Researcher: The target is a LuxR-type helix-turn-helix domain protein from an unclassified Acidobacteriota bacterium. The site is mostly helical, with flanking loops, and the binder is an antibody Fv.

Target sequence: MERNQPGALNLESVTRKFRLTKRETETVKLLLQDLSTKQIASRMDISPNTAKAFLRSVMIKVGAENRTGIIARLLQASKAMNGEGLL

Starting binder: VH: QVQLVQSGAEVKKPGSSVKVSCKASGGSIEFEFIGWVRQAPGQGLEWVGSVVPKNGKANYARKFQGRVTITADKSSNIAYMELTSLRFEDTAVYYCARIQIGSDDPDSPDDDFLNLVWGQGTTVTVSS VL: QSALTQPPSASGSPGQSVTISCTGTYNDIDDEQDISWYQQHAGKVPKLMIFEDSRRPSGVPDRFSGSKSGNTASLTVSGLQAEDEADYYCSSLDANNFLPVFGGGTKLTVL

In silico complex, binder last:
Amino acid sequence: MERNQPGALNLESVTRKFRLTKRETETVKLLLQDLSTKQIASRMDISPNTAKAFLRSVMIKVGAENRTGIIARLLQASKAMNGEGLL
Amino acid sequence: QVQLVQSGAEVKKPGSSVKVSCKASGGSIEFEFIGWVRQAPGQGLEWVGSVVPKNGKANYARKFQGRVTITADKSSNIAYMELTSLRFEDTAVYYCARIQIGSDDPDSPDDDFLNLVWGQGTTVTVSS
Amino acid sequence: QSALTQPPSASGSPGQSVTISCTGTYNDIDDEQDISWYQQHAGKVPKLMIFEDSRRPSGVPDRFSGSKSGNTASLTVSGLQAEDEADYYCSSLDANNFLPVFGGGTKLTVL
């Protein structure tokens, strides 16, 4: 691993892997900023119930049981891709 | 623009079983939520249950627990609802529905809402 | 029994306005739940008329309006026309498990 490699999540690769929509990707970006569901909804100009639906859809796509699990699955997938990308 | 087309009408005897199919076209159901709603003659809409085709996880309304099985075959793009130990009060129109959760088309004015998109319905008649 | 309560019927003459109520019970409607309204003509599938309490899908005329205050949602049909005679259902969808709840329905009669 090179010292200048970022530790940040590679969201483009991960959204492609899990086939996230643009709105689902936007929801994930806001989730990664530790925003609440209400804050996500406000930022996206949607109802809180619709924001919950986007989060639920992401959980299904990445195979997570809850919000924390979303982040864990995305980070896990990103790390695997970064290691394989060096090959 | 996933469209749902259901199997034809069924006439069944009490104590038997029925299996209704719901075929999707215009897109994959893999990541969808496919639900079932019934409506007895002259009555309102009643949720039966749902399935997520990707992982096969199903949820059933308490009233139907133990008598209903909802499945999906994502390779054929078909969802199924099987109801067993049929009773006269199970006579109803059974609708499959998908839960629409926005769109990834940035030009769509309807991409930020949550609703049900319905199949045409399947009439199940339970009579002796 | 439905957890969303609607009057079983409503009526009005052509050109009038009719309002149909939808009242939740404990755990069915809260500040964050959205109400949808479906129209169903006899023998037809339900059609979405209102979503997110007050929004209209494309193709639904603006004489159909929705609102929500506290634990009660309302559908108002203004400029009543004969083709508005149908059953109307309110619904909420629990986004955590995608579990819809339907009101008992209101038969709207145009006199």

Modeller: Structures and outcomes alike are computed, so every binding effect is a judgement of a predicted interface, not a measurement. H: and L: mark the binder's heavy and light chains, each numbered sequentially; unprefixed residues are the target's. The parent sequence is the best design so far.

Researcher: The first step is L:Phe98 to Ile, in CDR-L3, where the ring rests against Ala53 and Arg56. What happens to binding?

Modeller: It likely goes down, and no reliable pose emerges. A branched side chain probably cannot replace a flat ring against arginine.

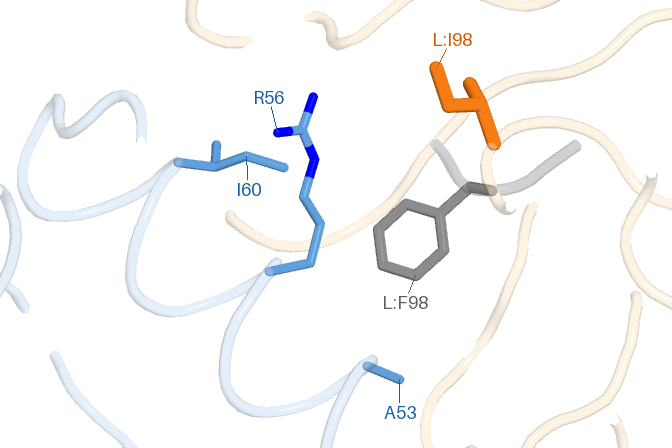
L:Phe98 to Ile, overlaid on the parent pose near Ala53, Arg56 and Ile60, with the old side chain gray, the new orange and target residues blue. The close-ups each come from a single predicted structure, whose polar contacts are dashed; some don't hold up in repeat predictions, and the text doesn't count them.

Researcher: H:Phe31 in CDR-H1 lies against Arg19 and Lys61. Would H:Phe31 to Lys tighten or loosen the grip?

Modeller: Loosen it, the prediction says, leaving the pose uncertain. Lysine plausibly meets repulsion from those positive neighbours.

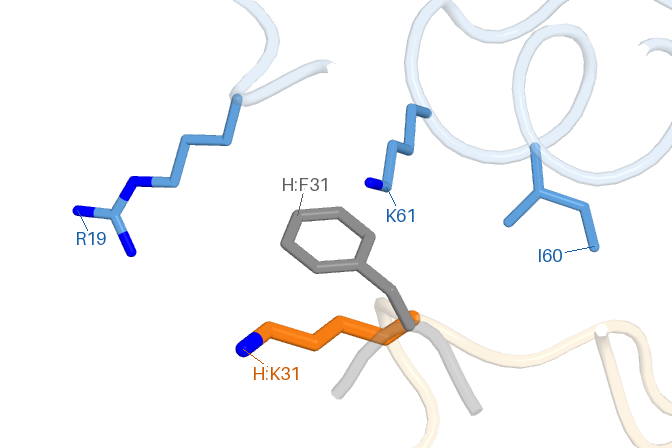
H:Phe31 to Lys, with Arg19, Ile60 and Lys61.

Researcher: Back at the ring touching Ala53 and Arg56, is L:Phe98 to Met worth keeping?

Modeller: No, predicted binding declines, again without a dependable pose. With isoleucine also falling short, hydrophobicity alone seems insufficient here.

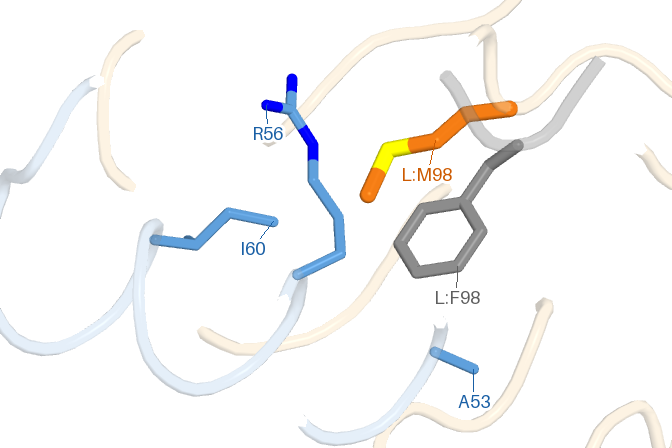
L:Phe98 to Met, overlaid on the parent pose near Ala53, Arg56 and Ile60.

Researcher: Take H:Phe31 to Tyr, beside Arg19 and Lys61, with L:Leu93 to Phe, whose backbone hydrogen-bonds to Asn49. Is binding preserved?

Modeller: Yes, essentially preserved in the prediction, so the parent stays. The tyrosine retains Lys61, while the phenylalanine only grazes Asn49. Elsewhere H:Asp111 gains a salt bridge to Arg23 and H:Glu30 loses one to Arg19, perhaps evening things out.

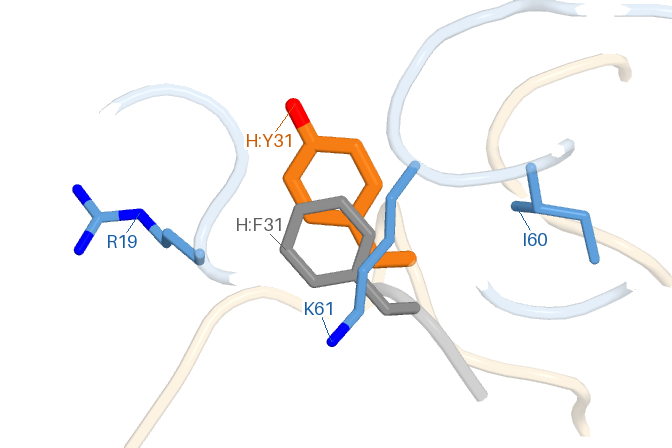
H:Phe31 to Tyr, with Arg19, Ile60 and Lys61.

Researcher: H:Ile101 in CDR-H3 sits on Ala53 and Phe54; L:Asp34 hydrogen-bonds to Ser47 and touches Asn49. Does H:Ile101 to Tyr with L:Asp34 to His lose affinity?

Modeller: Yes, predicted affinity is lost, and the placement is uncertain. Tyrosine may crowd the helix, or histidine may disrupt the hydrogen bond; this step cannot separate them.

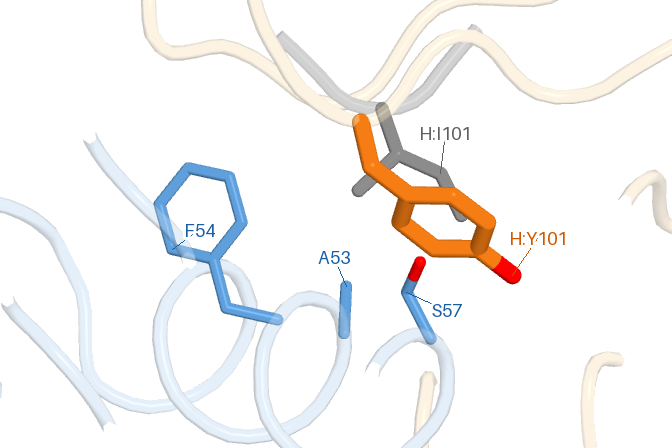
H:Ile101 to Tyr, with Ala53, Phe54 and Ser57.

Researcher: H:Pro109 has no stable contact, and L:Arg55 just brushes Asp45. What happens with H:Pro109 to Asp plus L:Arg55 to Lys?

Modeller: Binding likely goes up, and this becomes the parent sequence. The aspartate forms a salt bridge with Lys22, and the lysine hydrogen-bonds to Asp45's backbone. Either or both may outweigh the loss of the Arg19 contacts and L:Glu32's salt bridge to Lys52.

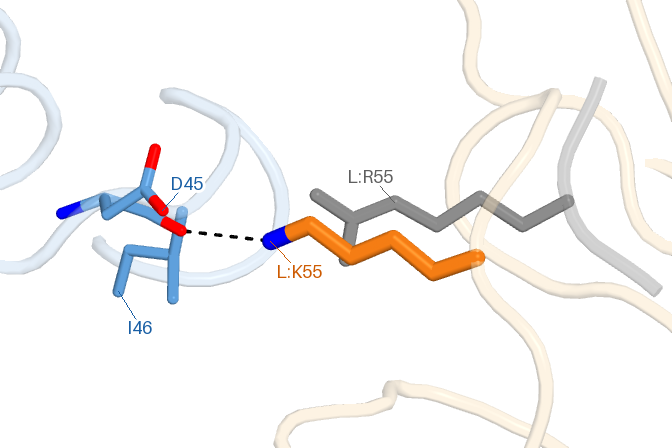
L:Arg55 to Lys, with Asp45 and Ile46.

Researcher: L:Asn96 makes a backbone hydrogen bond to Arg56. Would L:Asn96 to Asp tighten or loosen the grip?

Modeller: Neither, likely, so it is set aside. That bond persists and a salt bridge to Lys52 appears, but exposed charge pairs often barely repay the cost of shedding water.

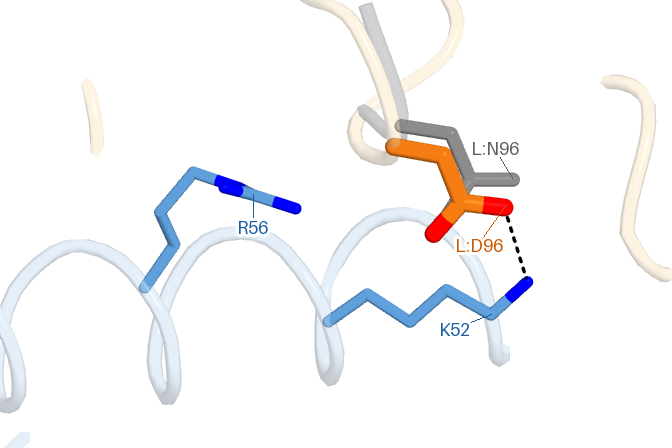
L:Asn96 to Asp, with Lys52 and Arg56.

Researcher: H:Asp109 pairs with Lys22. Is H:Asp109 to Lys worth keeping?

Modeller: No, predicted binding declines sharply, with no trustworthy pose. Reversing the charge presumably turns attraction to Lys22 into repulsion.

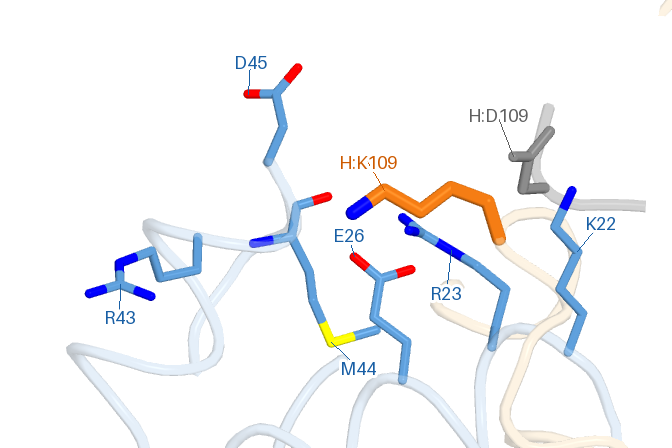
H:Asp109 to Lys, overlaid on the parent pose near Lys22, Arg23 and Glu26.

Researcher: Next door, H:Ser108 grazes Lys22. Is binding preserved with H:Ser108 to His?

Modeller: No, it is predicted to be greatly reduced, and the pose is unresolved. So faint a contact hardly explains that; the larger ring might disturb the loop.

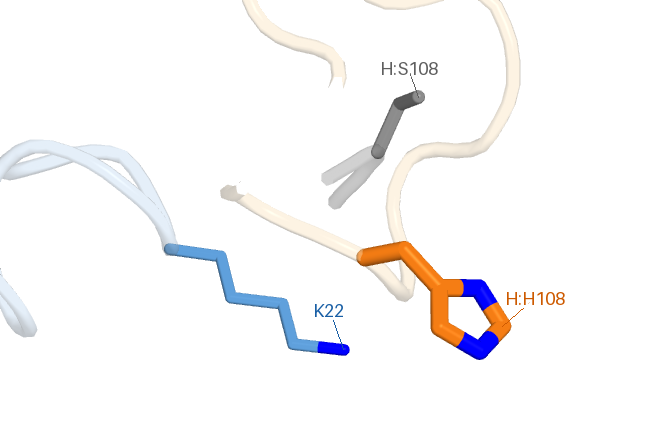
H:Ser108 to His, overlaid on the parent pose near Lys22.

Researcher: Consider H:Ile101 to Tyr, L:Leu93 to His and L:Asn96 to Trp. The originals touch Ala53 and Phe54, Asn49, and Arg56 respectively. Is affinity lost?

Modeller: Yes, heavily, by prediction, and no convincing pose remains. Three larger side chains may overcrowd the helix, though none can be blamed individually.

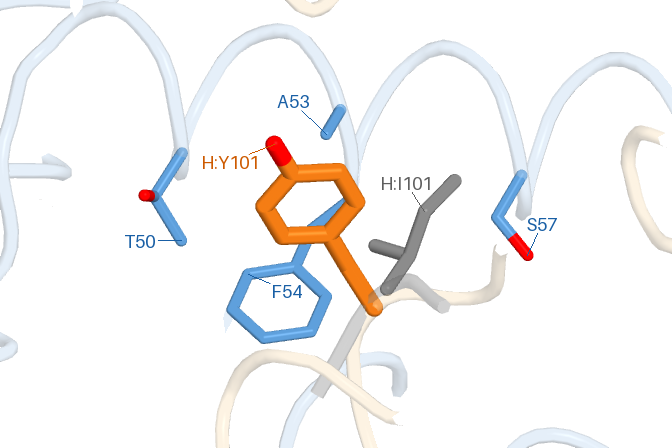
H:Ile101 to Tyr, with Thr50, Ala53, Phe54 and Ser57.

Researcher: Now H:Glu32 to Gln and H:Phe113 to Tyr, neither position in steady contact, join L:Asn96 to Asp, whose backbone bonds to Arg56. What happens to binding?

Modeller: It likely goes up, and all three enter the parent sequence. L:Asp96 again adds the Lys52 salt bridge. The other two still lack steady contacts, but H:Lys54 gains contacts with Ile60 and Lys61, and H:Asp112 with Phe54. Since L:Asp96 alone is neutral, one or both heavy-chain substitutions probably contribute indirectly.

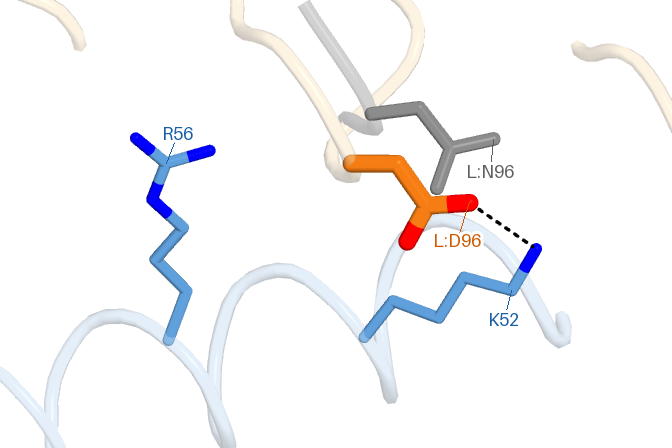
L:Asn96 to Asp, with Lys52 and Arg56.

Researcher: H:Phe31 now contacts Ile60 and Lys61, and L:Phe98 still covers Ala53 and Arg56. Would H:Phe31 to Trp with L:Phe98 to Asn tighten or loosen the grip?

Modeller: Loosen it greatly, the modelling suggests. Tryptophan retains only Lys61, and asparagine scarcely reaches Arg56. Losing the L:Phe98 ring fits the earlier declines, although tryptophan may share the blame.

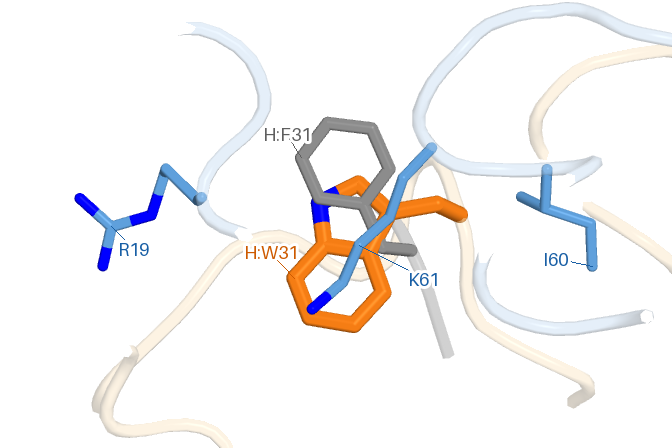
H:Phe31 to Trp, with Arg19, Ile60 and Lys61.

Researcher: H:Lys54 touches Ile60 and hydrogen-bonds to the backbone of Ile60 and Lys61; H:Ile101 sits on Ala53 and Phe54. Is H:Lys54 to Glu with H:Ile101 to Val worth keeping?

Modeller: No, predicted binding declines steeply. Valine keeps both partners, but glutamate only skims Ile60, and H:Asp112 leaves Phe54. Glutamate cannot donate hydrogen bonds to backbone carbonyls, making it a plausible but unisolated cause.

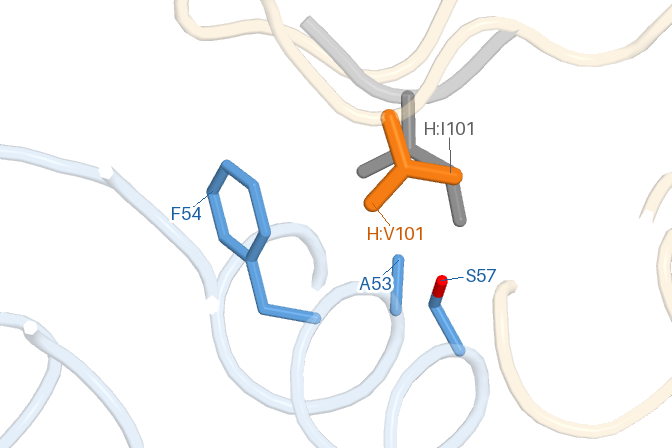
H:Ile101 to Val, with Ala53, Phe54 and Ser57.

Researcher: Is binding preserved with H:Phe31 to Tyr alone, at the ring against Ile60 and Lys61?

Modeller: Yes, it is expected to be essentially preserved, and the parent stands. Tyrosine gives up Ile60 but keeps Lys61, suggesting either ring serves.

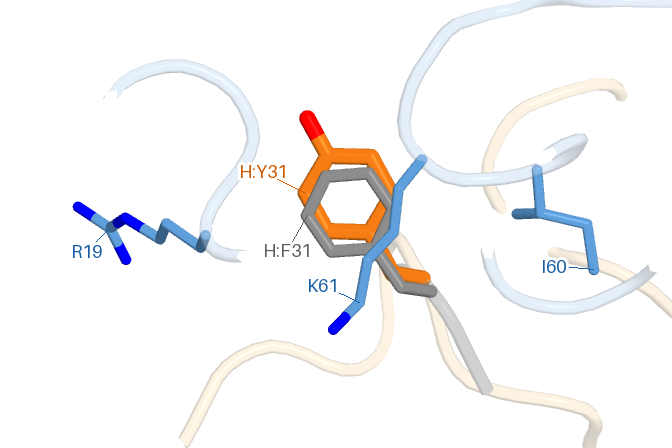
H:Phe31 to Tyr, with Arg19, Ile60 and Lys61.

Researcher: H:Asn55 in CDR-H2 has no lasting contact. Does H:Asn55 to Leu lose affinity?

Modeller: No, it gains predicted affinity and becomes the parent sequence. Leucine settles against Ile60, probably burying more hydrophobic surface. H:Lys54 loses its Ile60 and Lys61 contacts, while H:Tyr113 now hydrogen-bonds to Arg23 and meets Ile46 and Thr50, which may also help.

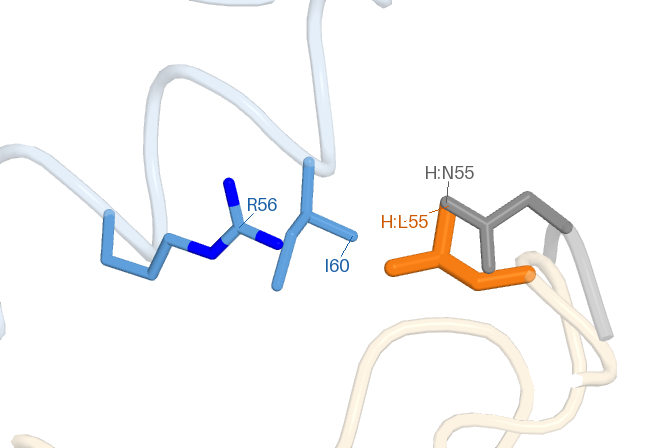
H:Asn55 to Leu, with Arg56 and Ile60.

Researcher: H:Ile101 covers Ala53, Phe54 and Ser57. L:Asp34 hydrogen-bonds to Ser47, and L:Glu52 touches Ile46 and hydrogen-bonds to Ser47 and Thr50. What happens with H:Ile101 to Phe, L:Asp34 to Thr and L:Glu52 to Asn?

Modeller: Binding likely goes down, so the parent stays. Phenylalanine keeps the same partners, threonine bonds to Asn49 instead, and asparagine hardly reaches Ser47. H:Tyr113 loses Arg23 and Ile46, though H:Asp111 and H:Asp112 gain contacts. The weakened network around Ser47 may be responsible, but no substitution is isolated.

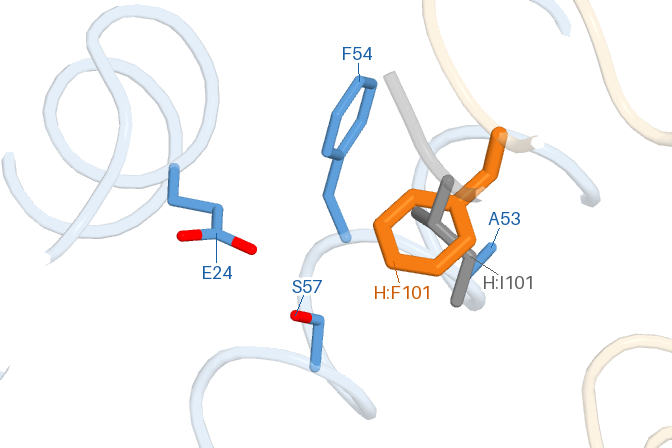
H:Ile101 to Phe, with Ala53, Phe54 and Ser57.

Researcher: H:Asp111 only brushes Arg23. Would H:Asp111 to Phe tighten or loosen the grip?

Modeller: Neither, likely, and it is not adopted. Phenylalanine finds no steady partner. H:Asp112 takes over Arg23 and Ile46 from H:Tyr113, which also leaves Thr50, so the exchange may roughly cancel.

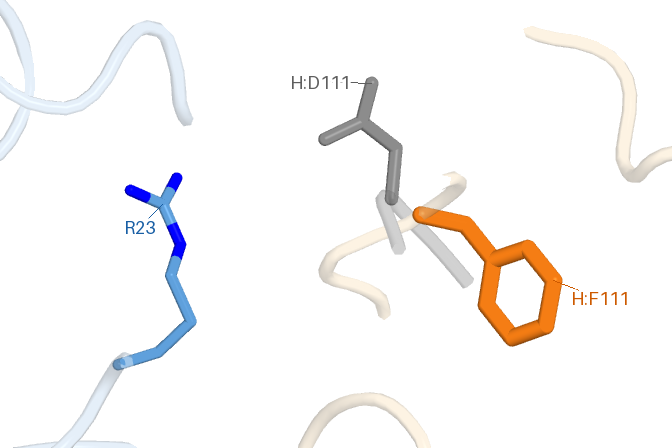
H:Asp111 to Phe, with Arg23.

Researcher: Which design comes out best?

Modeller: The one carrying H:Glu32 to Gln, H:Asn55 to Leu, H:Pro109 to Asp, H:Phe113 to Tyr, L:Arg55 to Lys and L:Asn96 to Asp. It is predicted to bind far better than the start, with moderate confidence in the interface.

Final binder: VH: QVQLVQSGAEVKKPGSSVKVSCKASGGSIEFQFIGWVRQAPGQGLEWVGSVVPKLGKANYARKFQGRVTITADKSSNIAYMELTSLRFEDTAVYYCARIQIGSDDPDSDDDDYLNLVWGQGTTVTVSS VL: QSALTQPPSASGSPGQSVTISCTGTYNDIDDEQDISWYQQHAGKVPKLMIFEDSKRPSGVPDRFSGSKSGNTASLTVSGLQAEDEADYYCSSLDADNFLPVFGGGTKLTVL

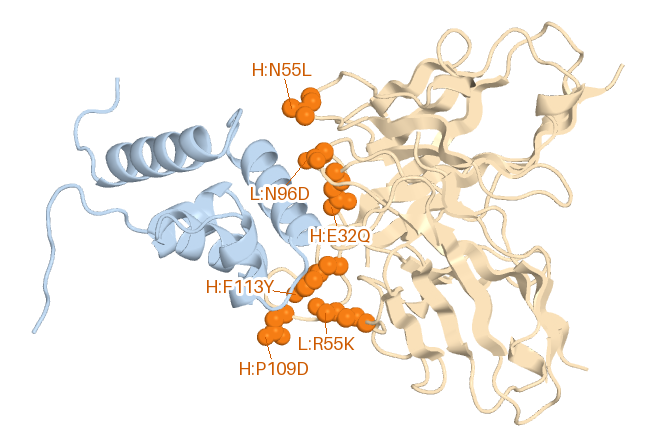
The final complex, with the target pale blue, the binder pale orange and side chains differing from the start as orange spheres.

Researcher: What does this target want from a binder?

Modeller: The predictions favor hydrophobic cover on its helix: H:Phe31, H:Phe33, H:Val52 and H:Leu55 around Ile60, H:Ile101 and H:Leu114 over Ala53, and an aromatic L:Phe98 against Ala53 and Arg56. Polar partners complete the interface, with L:Asp34 and L:Glu52 at Ser47, L:Lys55 at Asp45's backbone, H:Tyr113 at Arg23, L:Asp96 at Lys52, and the CDR-L3 backbone at Asn49. They also favor keeping H:Asp109, although its Lys22 salt bridge is absent from the final interface.

They disfavor lysine at H:31 or H:109, histidine at H:108, and losing the ring at L:98. Replacing H:Ile101, H:Lys54 or the acids at Ser47 warrants caution too, though those declines all come from combined substitutions.